Client: The target is a DUF465 domain-containing protein from Deltaproteobacteria bacterium RBG_13_65_10: MDAKDEALIAEVAKENEELKKLWEEHLEYKRKIGNLDGRPYLTAEQEIERKRLQKYKLAGKDRIEEIVRPYRQ

The starting nanobody, numbered sequentially, is: QVQLVESGGGLVRTGGSLRLSCAASGSGVIILYAKWYRQAPGLQREWIATIYLLGSTDYASSVEGRFTGSRENEETVYLYLNNLEPEDTAVYYCEVYDLNSKEDYWGQGTQVTVSS

Structure prediction before any mutation:
């Protein structure tokens, strides 16, 4: 997402608790994926977890986009 | 395709507790978030809790501190109802957003009755 989208999300989240929670989980997915990507080696279980997190992050992002779409021009 | 079943309702005395369950079934169901609502006869449906995929929760002020939502897995969430009062009497509904179909689904509801 670009900076304009993130600013819009932040503004709408002040009065939309659902968007706020979805956005907080989106950032948590990014943090967890970043932690895994920072490792020199992932176990097979960690590779599976990384794929799960990426899937959930993308789905959450899609839902966030649906919620904010009416606020765009 | 996706079917939701709420369960765990029943008759309980004031101050009692119940655990409601919302279980989704179908091919590849993943609950991105689940919302709990309740509706007493003749009243509007009231949102009471939301449970998100990573386990974050939101509550309506009317139930905060007494009700606790949790996620069992990708297909099942719970709502723990504690310190129940007669005004909590209602049909409790679960609405889920399925990650794969990108659609909302509703269950049939489960009756909670709190006697004095």
């Amino acid at each position: 997402m670009d900076a304009k989208d993130e600013a819009l999300i932040a503004e709408v989240a002040k009065e939309n608790e659902e968007l706020k929670k979805l956005w907080e989980e989106h950032l948590e997915y990014k943090r967890k994926i970043g932690n895994l990507d920072g490792r020199p080696y992932l176990t097979a279980e960690q590779e599976i977890e990384r794929k799960r997190l990426q899937k959930y992050k993308l789905a959450g992002k899609d839902r966030i986009e649906e919620i904010v779409r009416p606020y765009r021009q | 395709q996706v079917q939701l079943v709420e369960s765990g309702g029943g008759l309980v005395r004031t101050g009692g507790s119940l655990r409601l369950s919302c279980a989704a079934s179908g091919s590849g169901v993943i609950i991105l978030y689940a919302k709990w609502y309740r509706q007493a006869p003749g009243l509007q449906r009231e949102w009471i809790a939301t449970i998100y995929l990573l386990g974050s929760t939101d509550y309506a002020s009317s139930v905060e501190g007494r009700f606790t939502g949790s996620r069992e897995n990708e297909e099942t969430v719970y709502l723990y109802l504690n310190n129940l009062e007669p005004e909590d009497t209602a049909v409790y509904y679960c609405e889920v957003y399925d990650l794969n179909s990108k659609e909302d689904y509703w269950g049939q509801g489960t009756q909670v009755t709190v006697s004095s």

Consultant: All structures and outcomes here are computed predictions, not measurements.

Client: Binder Tyr52 lies against target Glu18, Lys21, Leu22 and Glu25, while binder Leu53 touches target Tyr56 and hydrogen-bonds through its backbone to Glu25. Weaker or stronger: the binder with Tyr52 to Lys and Leu53 to Thr?

Consultant: Weaker, in prediction. No reliable bound arrangement emerges. Lost hydrophobic packing may be responsible, but neither replacement can be singled out.

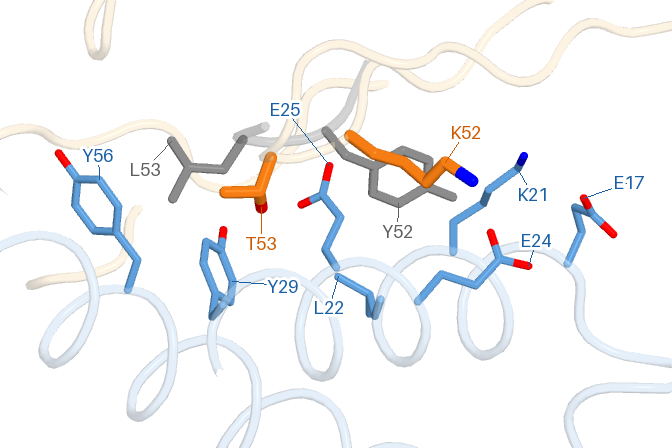
Tyr52 to Lys and Leu53 to Thr are overlaid on the earlier pose, old side chains gray, new ones orange, and target residues including Glu25 and Tyr56 blue. Dashes in these pictures mark polar contacts in a single prediction; the description keeps to bonds found in a majority of the models.

Client: Binder Ser56 hydrogen-bonds to target Glu25, and binder Asp58 salt-bridges target Lys21 beside Glu17. Is the mutant with Ser56 to Ala and Asp58 to Ser predicted to bind more strongly?

Consultant: No, it appears comparable, and is set aside. The alanine only grazes target Lys21 and Glu25, while the new serine hydrogen-bonds to Glu17. Relieved charge repulsion may offset the lost bonds.

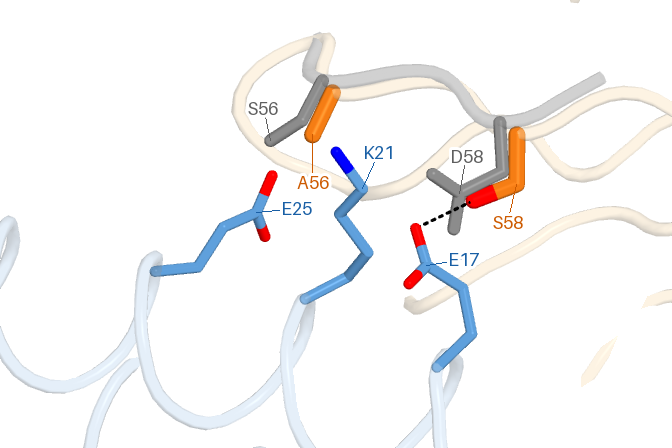
Ser56 to Ala and Asp58 to Ser, with target Glu17, Lys21 and Glu25.

Client: Will the target be bound less tightly after Tyr52 to Arg alone, removing the ring beside its Lys21 and Leu22?

Consultant: Yes, less tightly, the prediction says, with no dependable pose. A flexible, charged side chain probably packs poorly there.

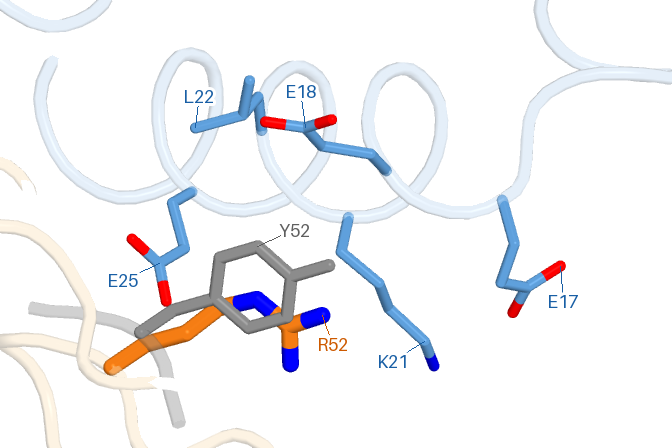
Tyr52 to Arg, with target Glu18, Lys21 and Leu22.

Client: Binder Tyr97, in CDR3, rests on target Arg63. What would you expect Tyr97 to Ile, together with Tyr52 to Phe, to do to binding?

Consultant: Probably weaken it. The binder's placement becomes uncertain. Phenylalanine retains the ring, so the missing hydroxyl, the isoleucine or both could be responsible.

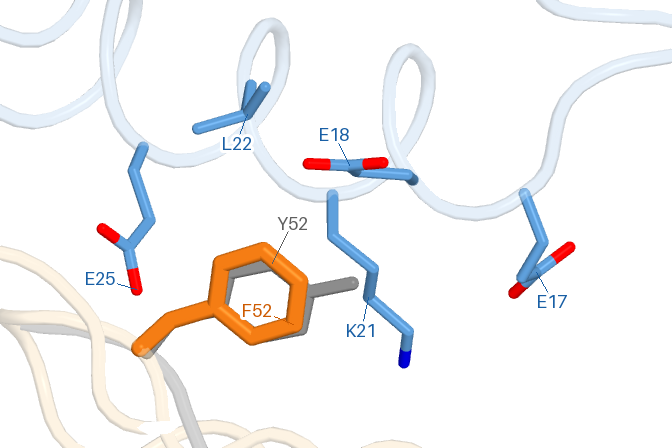
Tyr52 to Phe, with target Glu18, Lys21 and Leu22.

Client: Weaker or stronger: the binder with Leu53 to Gln, in CDR2 beside target Tyr56?

Consultant: Neither, by prediction, so leucine stays. Glutamine keeps the target Glu25 and Tyr56 contacts and adds a hydrogen bond to Tyr29, perhaps just repaying the cost of taking a polar group out of water.

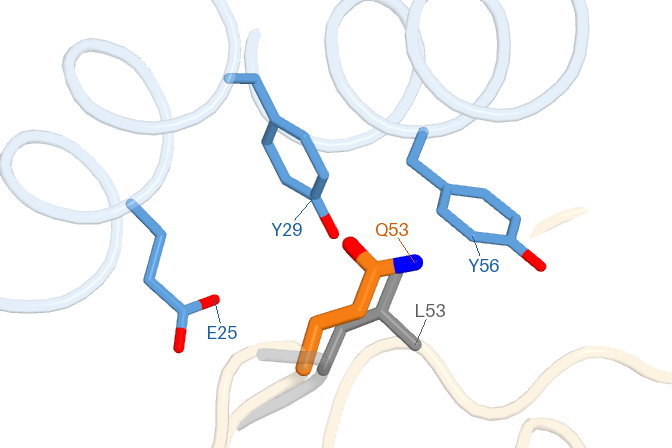
Leu53 to Gln, with target Glu25, Tyr29 and Tyr56.

Client: Binder Tyr33, in CDR1, hydrogen-bonds to target Glu18 and Arg63. Is the Tyr33 to His mutant predicted to bind more strongly?

Consultant: No, it appears to bind more weakly, without a settled pose. Histidine may be too short to bridge those partners.

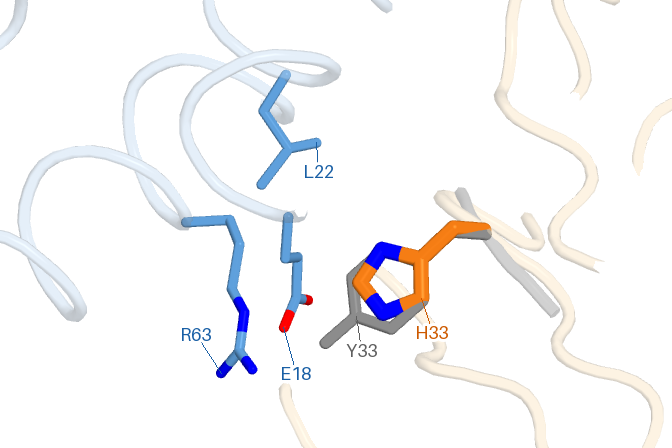
Tyr33 to His, with target Glu18, Leu22 and Arg63.

Client: That ring also leans on target Arg63. Will the target be bound less tightly after Tyr33 to Gly?

Consultant: Yes, less tightly as modelled, and the arrangement is unclear. Removing the side chain presumably sacrifices both packing and hydrogen bonds.

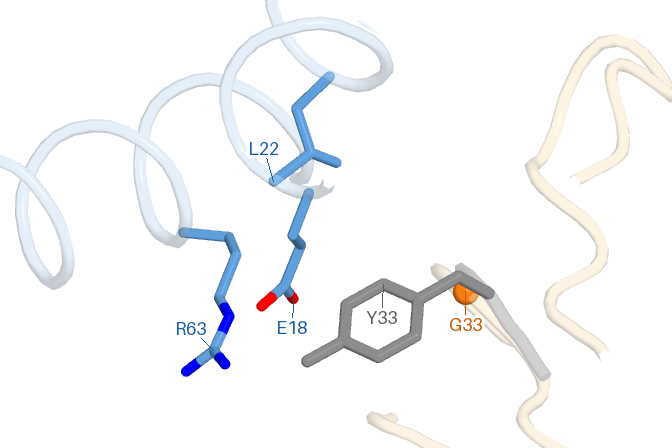
Tyr33 to Gly, with target Glu18, Leu22 and Arg63.

Client: Binder Leu32 and Tyr97 both touch target Arg63. What would you expect from Leu32 to Asp with Tyr97 to Asp?

Consultant: Probably weaker binding. No trustworthy complex emerges. Acids might seem suited to arginine, but this pair apparently cannot replace the larger side chains' packing.

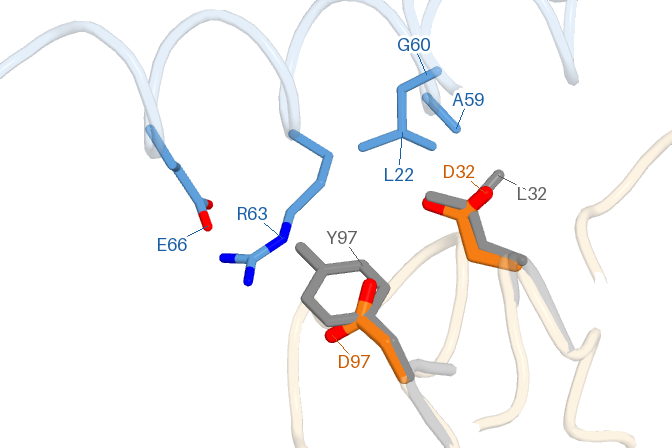
Leu32 to Asp and Tyr97 to Asp, overlaid on the earlier pose, with target Ala59, Arg63 and Glu66.

Client: Weaker or stronger: Ser56 to Gly with Tyr97 to Gly, removing side chains that meet target Glu25 and Arg63?

Consultant: Predicted weaker, so the starting nanobody remains the best design so far. With the pose unresolved, lost contacts and floppier loops are only possible explanations.

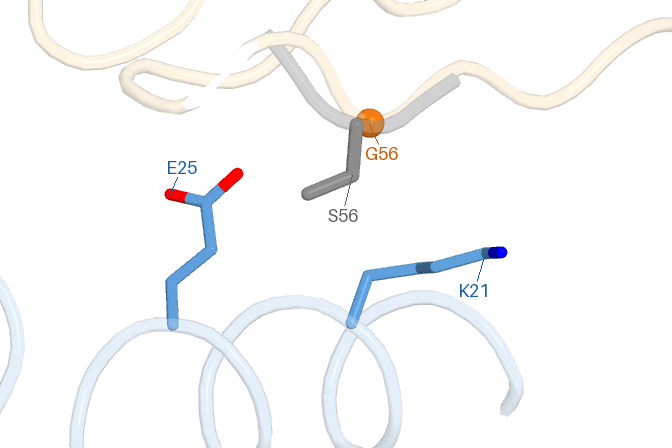
Ser56 to Gly, with target Lys21 and Glu25.

Client: Take Asp58 to Ser, beside target Glu17 and Lys21, with Tyr97 to Arg, beside target Arg63. Is this mutant predicted to bind more strongly?

Consultant: Yes, it appears to, and both replacements are kept. The serine hydrogen-bonds to target Glu17, and the arginine salt-bridges target Glu66 despite nearby Arg63. Binder Gly55 and Ser56 gain backbone bonds to target Glu25. Better charge matching probably helps, though neither replacement is isolated.

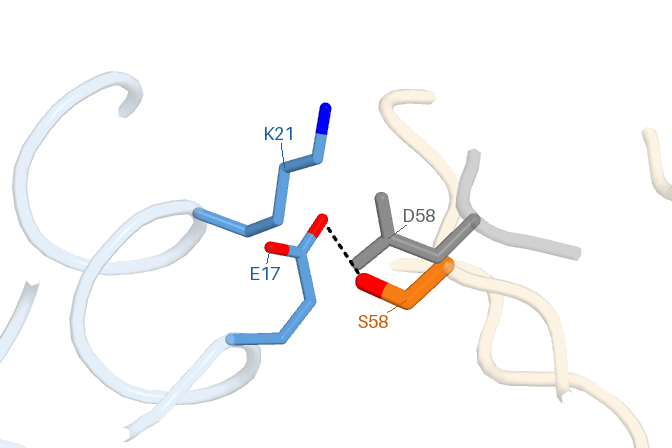
Asp58 to Ser, with target Glu17 and Lys21.

Client: Binder Leu32 now rests against target Ala59. Will the target be bound less tightly after Leu32 to Phe?

Consultant: No, more tightly in prediction, making this the best design so far. The ring reaches target Leu22, Ala59, Gly60 and Arg63, although binder Tyr33 stops packing against that arginine. It likely fills room left by the small alanine and glycine.

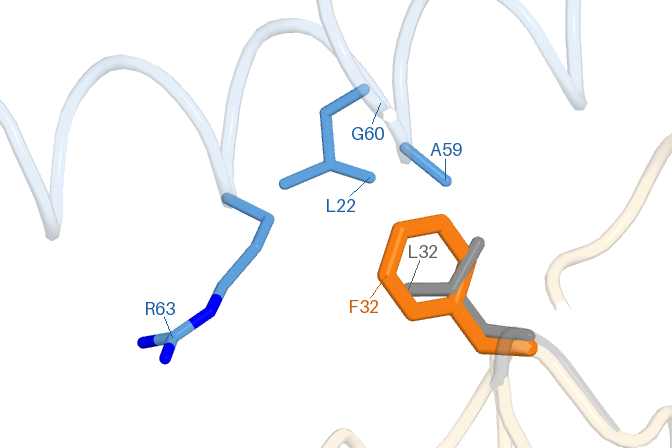
Leu32 to Phe, with target Leu22, Ala59, Gly60 and Arg63.

Client: Binder Ile30 touches target Tyr56, and binder Arg97 pairs with target Glu66. What would you expect from Ile30 to Gln with Arg97 to Tyr?

Consultant: Probably much weaker binding. Glutamine hydrogen-bonds to target Lys55 and Tyr56, but the restored tyrosine finds no lasting partner, and binder Phe32 loses target Arg63. The missing salt bridge and packing may both matter.

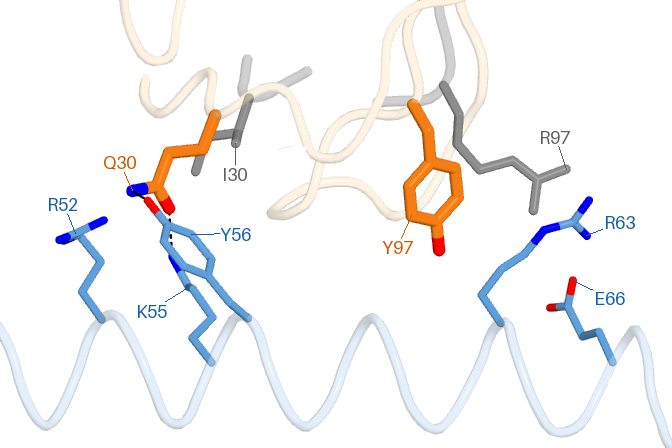
Ile30 to Gln and Arg97 to Tyr, with target Lys55, Tyr56, Arg63 and Glu66.

Client: Binder Ser58 hydrogen-bonds to target Glu17. Weaker or stronger: Ser58 to Arg?

Consultant: Much weaker, as computed. Arginine lies against target Glu17, Glu18 and Lys21 without a salt bridge. The serine's bond disappears, as does binder Thr57's backbone bond to target Lys21, suggesting that bulk displaces this stretch.

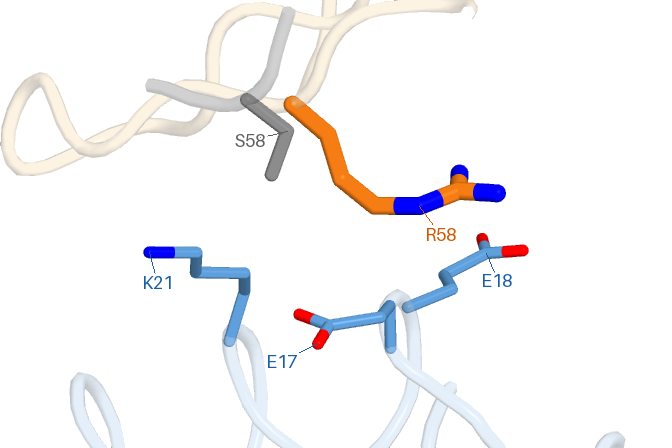
Ser58 to Arg, with target Glu17, Glu18 and Lys21.

Client: Binder Tyr52 covers target Glu18, Lys21 and Leu22, and binder Leu99 meets target Lys55, Tyr56 and Ala59. Is Tyr52 to His with Leu99 to Phe predicted to strengthen binding?

Consultant: No, it appears far weaker, with no credible pose. Either replacement could spoil the fit of its packing patch.

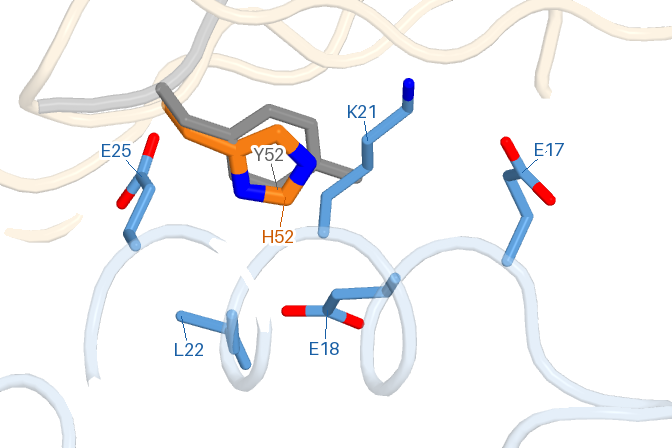
Tyr52 to His, with target Glu18, Lys21 and Leu22.

Client: Binder Leu54 touches target Glu25, Glu28 and Tyr29, with a backbone bond to Glu25. Will the target be bound less tightly after Leu54 to Gly?

Consultant: No, more tightly by prediction, and glycine is carried forward. Its backbone bonds to both target Glu25 and Tyr29, although binder Leu53 and Asn100 lose bonds to target Glu25 and Lys55, respectively. Glycine may let the loop settle closer to the helix.

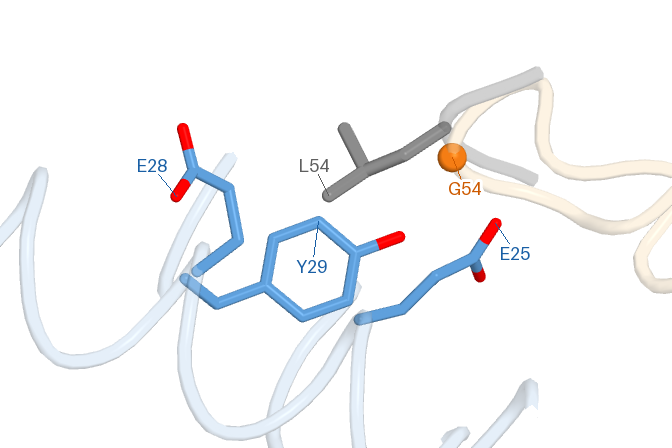
Leu54 to Gly, with target Glu25, Glu28 and Tyr29.

Client: Binder Ser56 holds target Glu25 through both backbone and side chain. What would you expect Ser56 to Tyr to do to binding?

Consultant: Probably weaken it greatly. Tyrosine merely rests against target Glu25, and binder Gly55, Thr57 and Ser58 also lose hydrogen bonds. The ring likely pries the loop away.

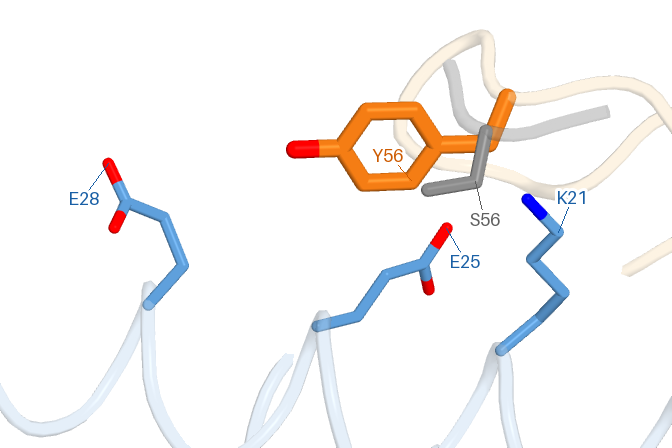
Ser56 to Tyr, with target Lys21, Glu25 and Glu28.

Client: Weaker or stronger: Tyr52 to Glu, replacing the ring over target Glu18, Lys21 and Leu22?

Consultant: Far weaker in prediction, with no clear placement. Nearby acids may repel glutamate, but positive arginine also fares poorly here, so losing tyrosine's fit is the likelier common cause.

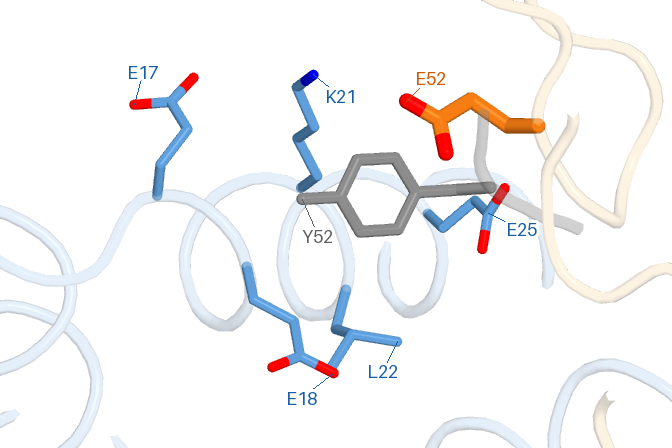
Tyr52 to Glu, with target Glu18, Lys21, Leu22 and Glu25.

Client: Binder Phe32 nestles among target Leu22, Ala59, Gly60 and Arg63, and binder Ser58 bonds to target Glu17. Is Phe32 to Gln with Ser58 to Thr predicted to strengthen binding?

Consultant: No, it appears much weaker. Glutamine contacts only target Ala59, bonding to its backbone, and threonine lacks the serine's hydrogen bond. Binder Lys35 loses its salt bridge to target Glu18, and two backbone bonds to target Glu25 vanish. Together, the replacements may shift the interface.

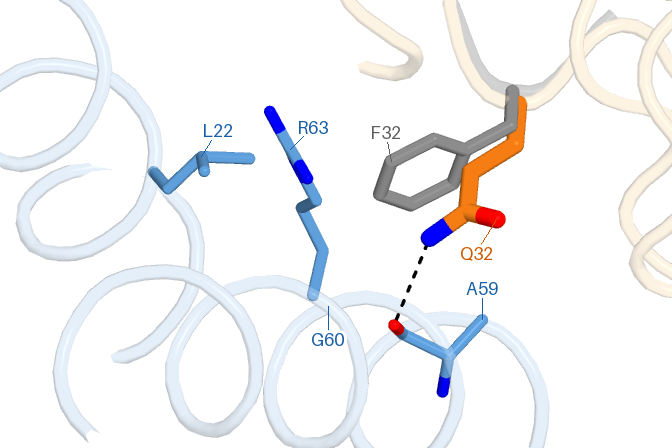
Phe32 to Gln, with target Leu22, Ala59, Gly60 and Arg63.

Client: Which design is best overall?

Consultant: The one carrying Leu32 to Phe, Leu54 to Gly, Asp58 to Ser and Tyr97 to Arg. It has a confidently modelled interface and is predicted to bind far more strongly than the start: QVQLVESGGGLVRTGGSLRLSCAASGSGVIIFYAKWYRQAPGLQREWIATIYLGGSTSYASSVEGRFTGSRENEETVYLYLNNLEPEDTAVYYCEVRDLNSKEDYWGQGTQVTVSS

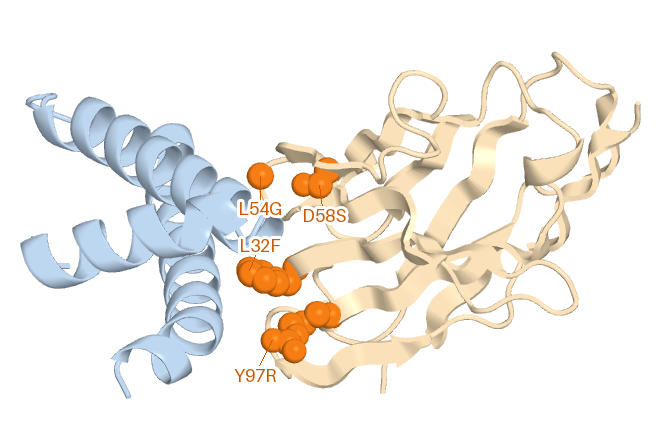
The final complex shows the target pale blue, the binder pale orange and changed side chains as orange spheres.

Client: What does this target want from a binder?

Consultant: The predictions favor aromatic packing on its helices: binder Phe32 against target Ala59 and Gly60, and binder Tyr52 over target Lys21 and Leu22. They favor small CDR2 residues, Gly54, Ser56 and Ser58, in a loop that hydrogen-bonds to target Glu17, Lys21, Glu25 and Tyr29. Binder Lys35, Arg97 and Lys102 supply positive partners for target Glu18, Glu66 and Asp62, while binder Leu53 and Leu99 cover target Tyr56, though these contacts' individual worth is less certain.

The predictions argue against bulk at binder positions 56 and 58, and against replacing Tyr52 or shrinking Tyr33. They also caution against trading packing for polar groups simply because a hydrogen-bond partner or opposite charge lies nearby.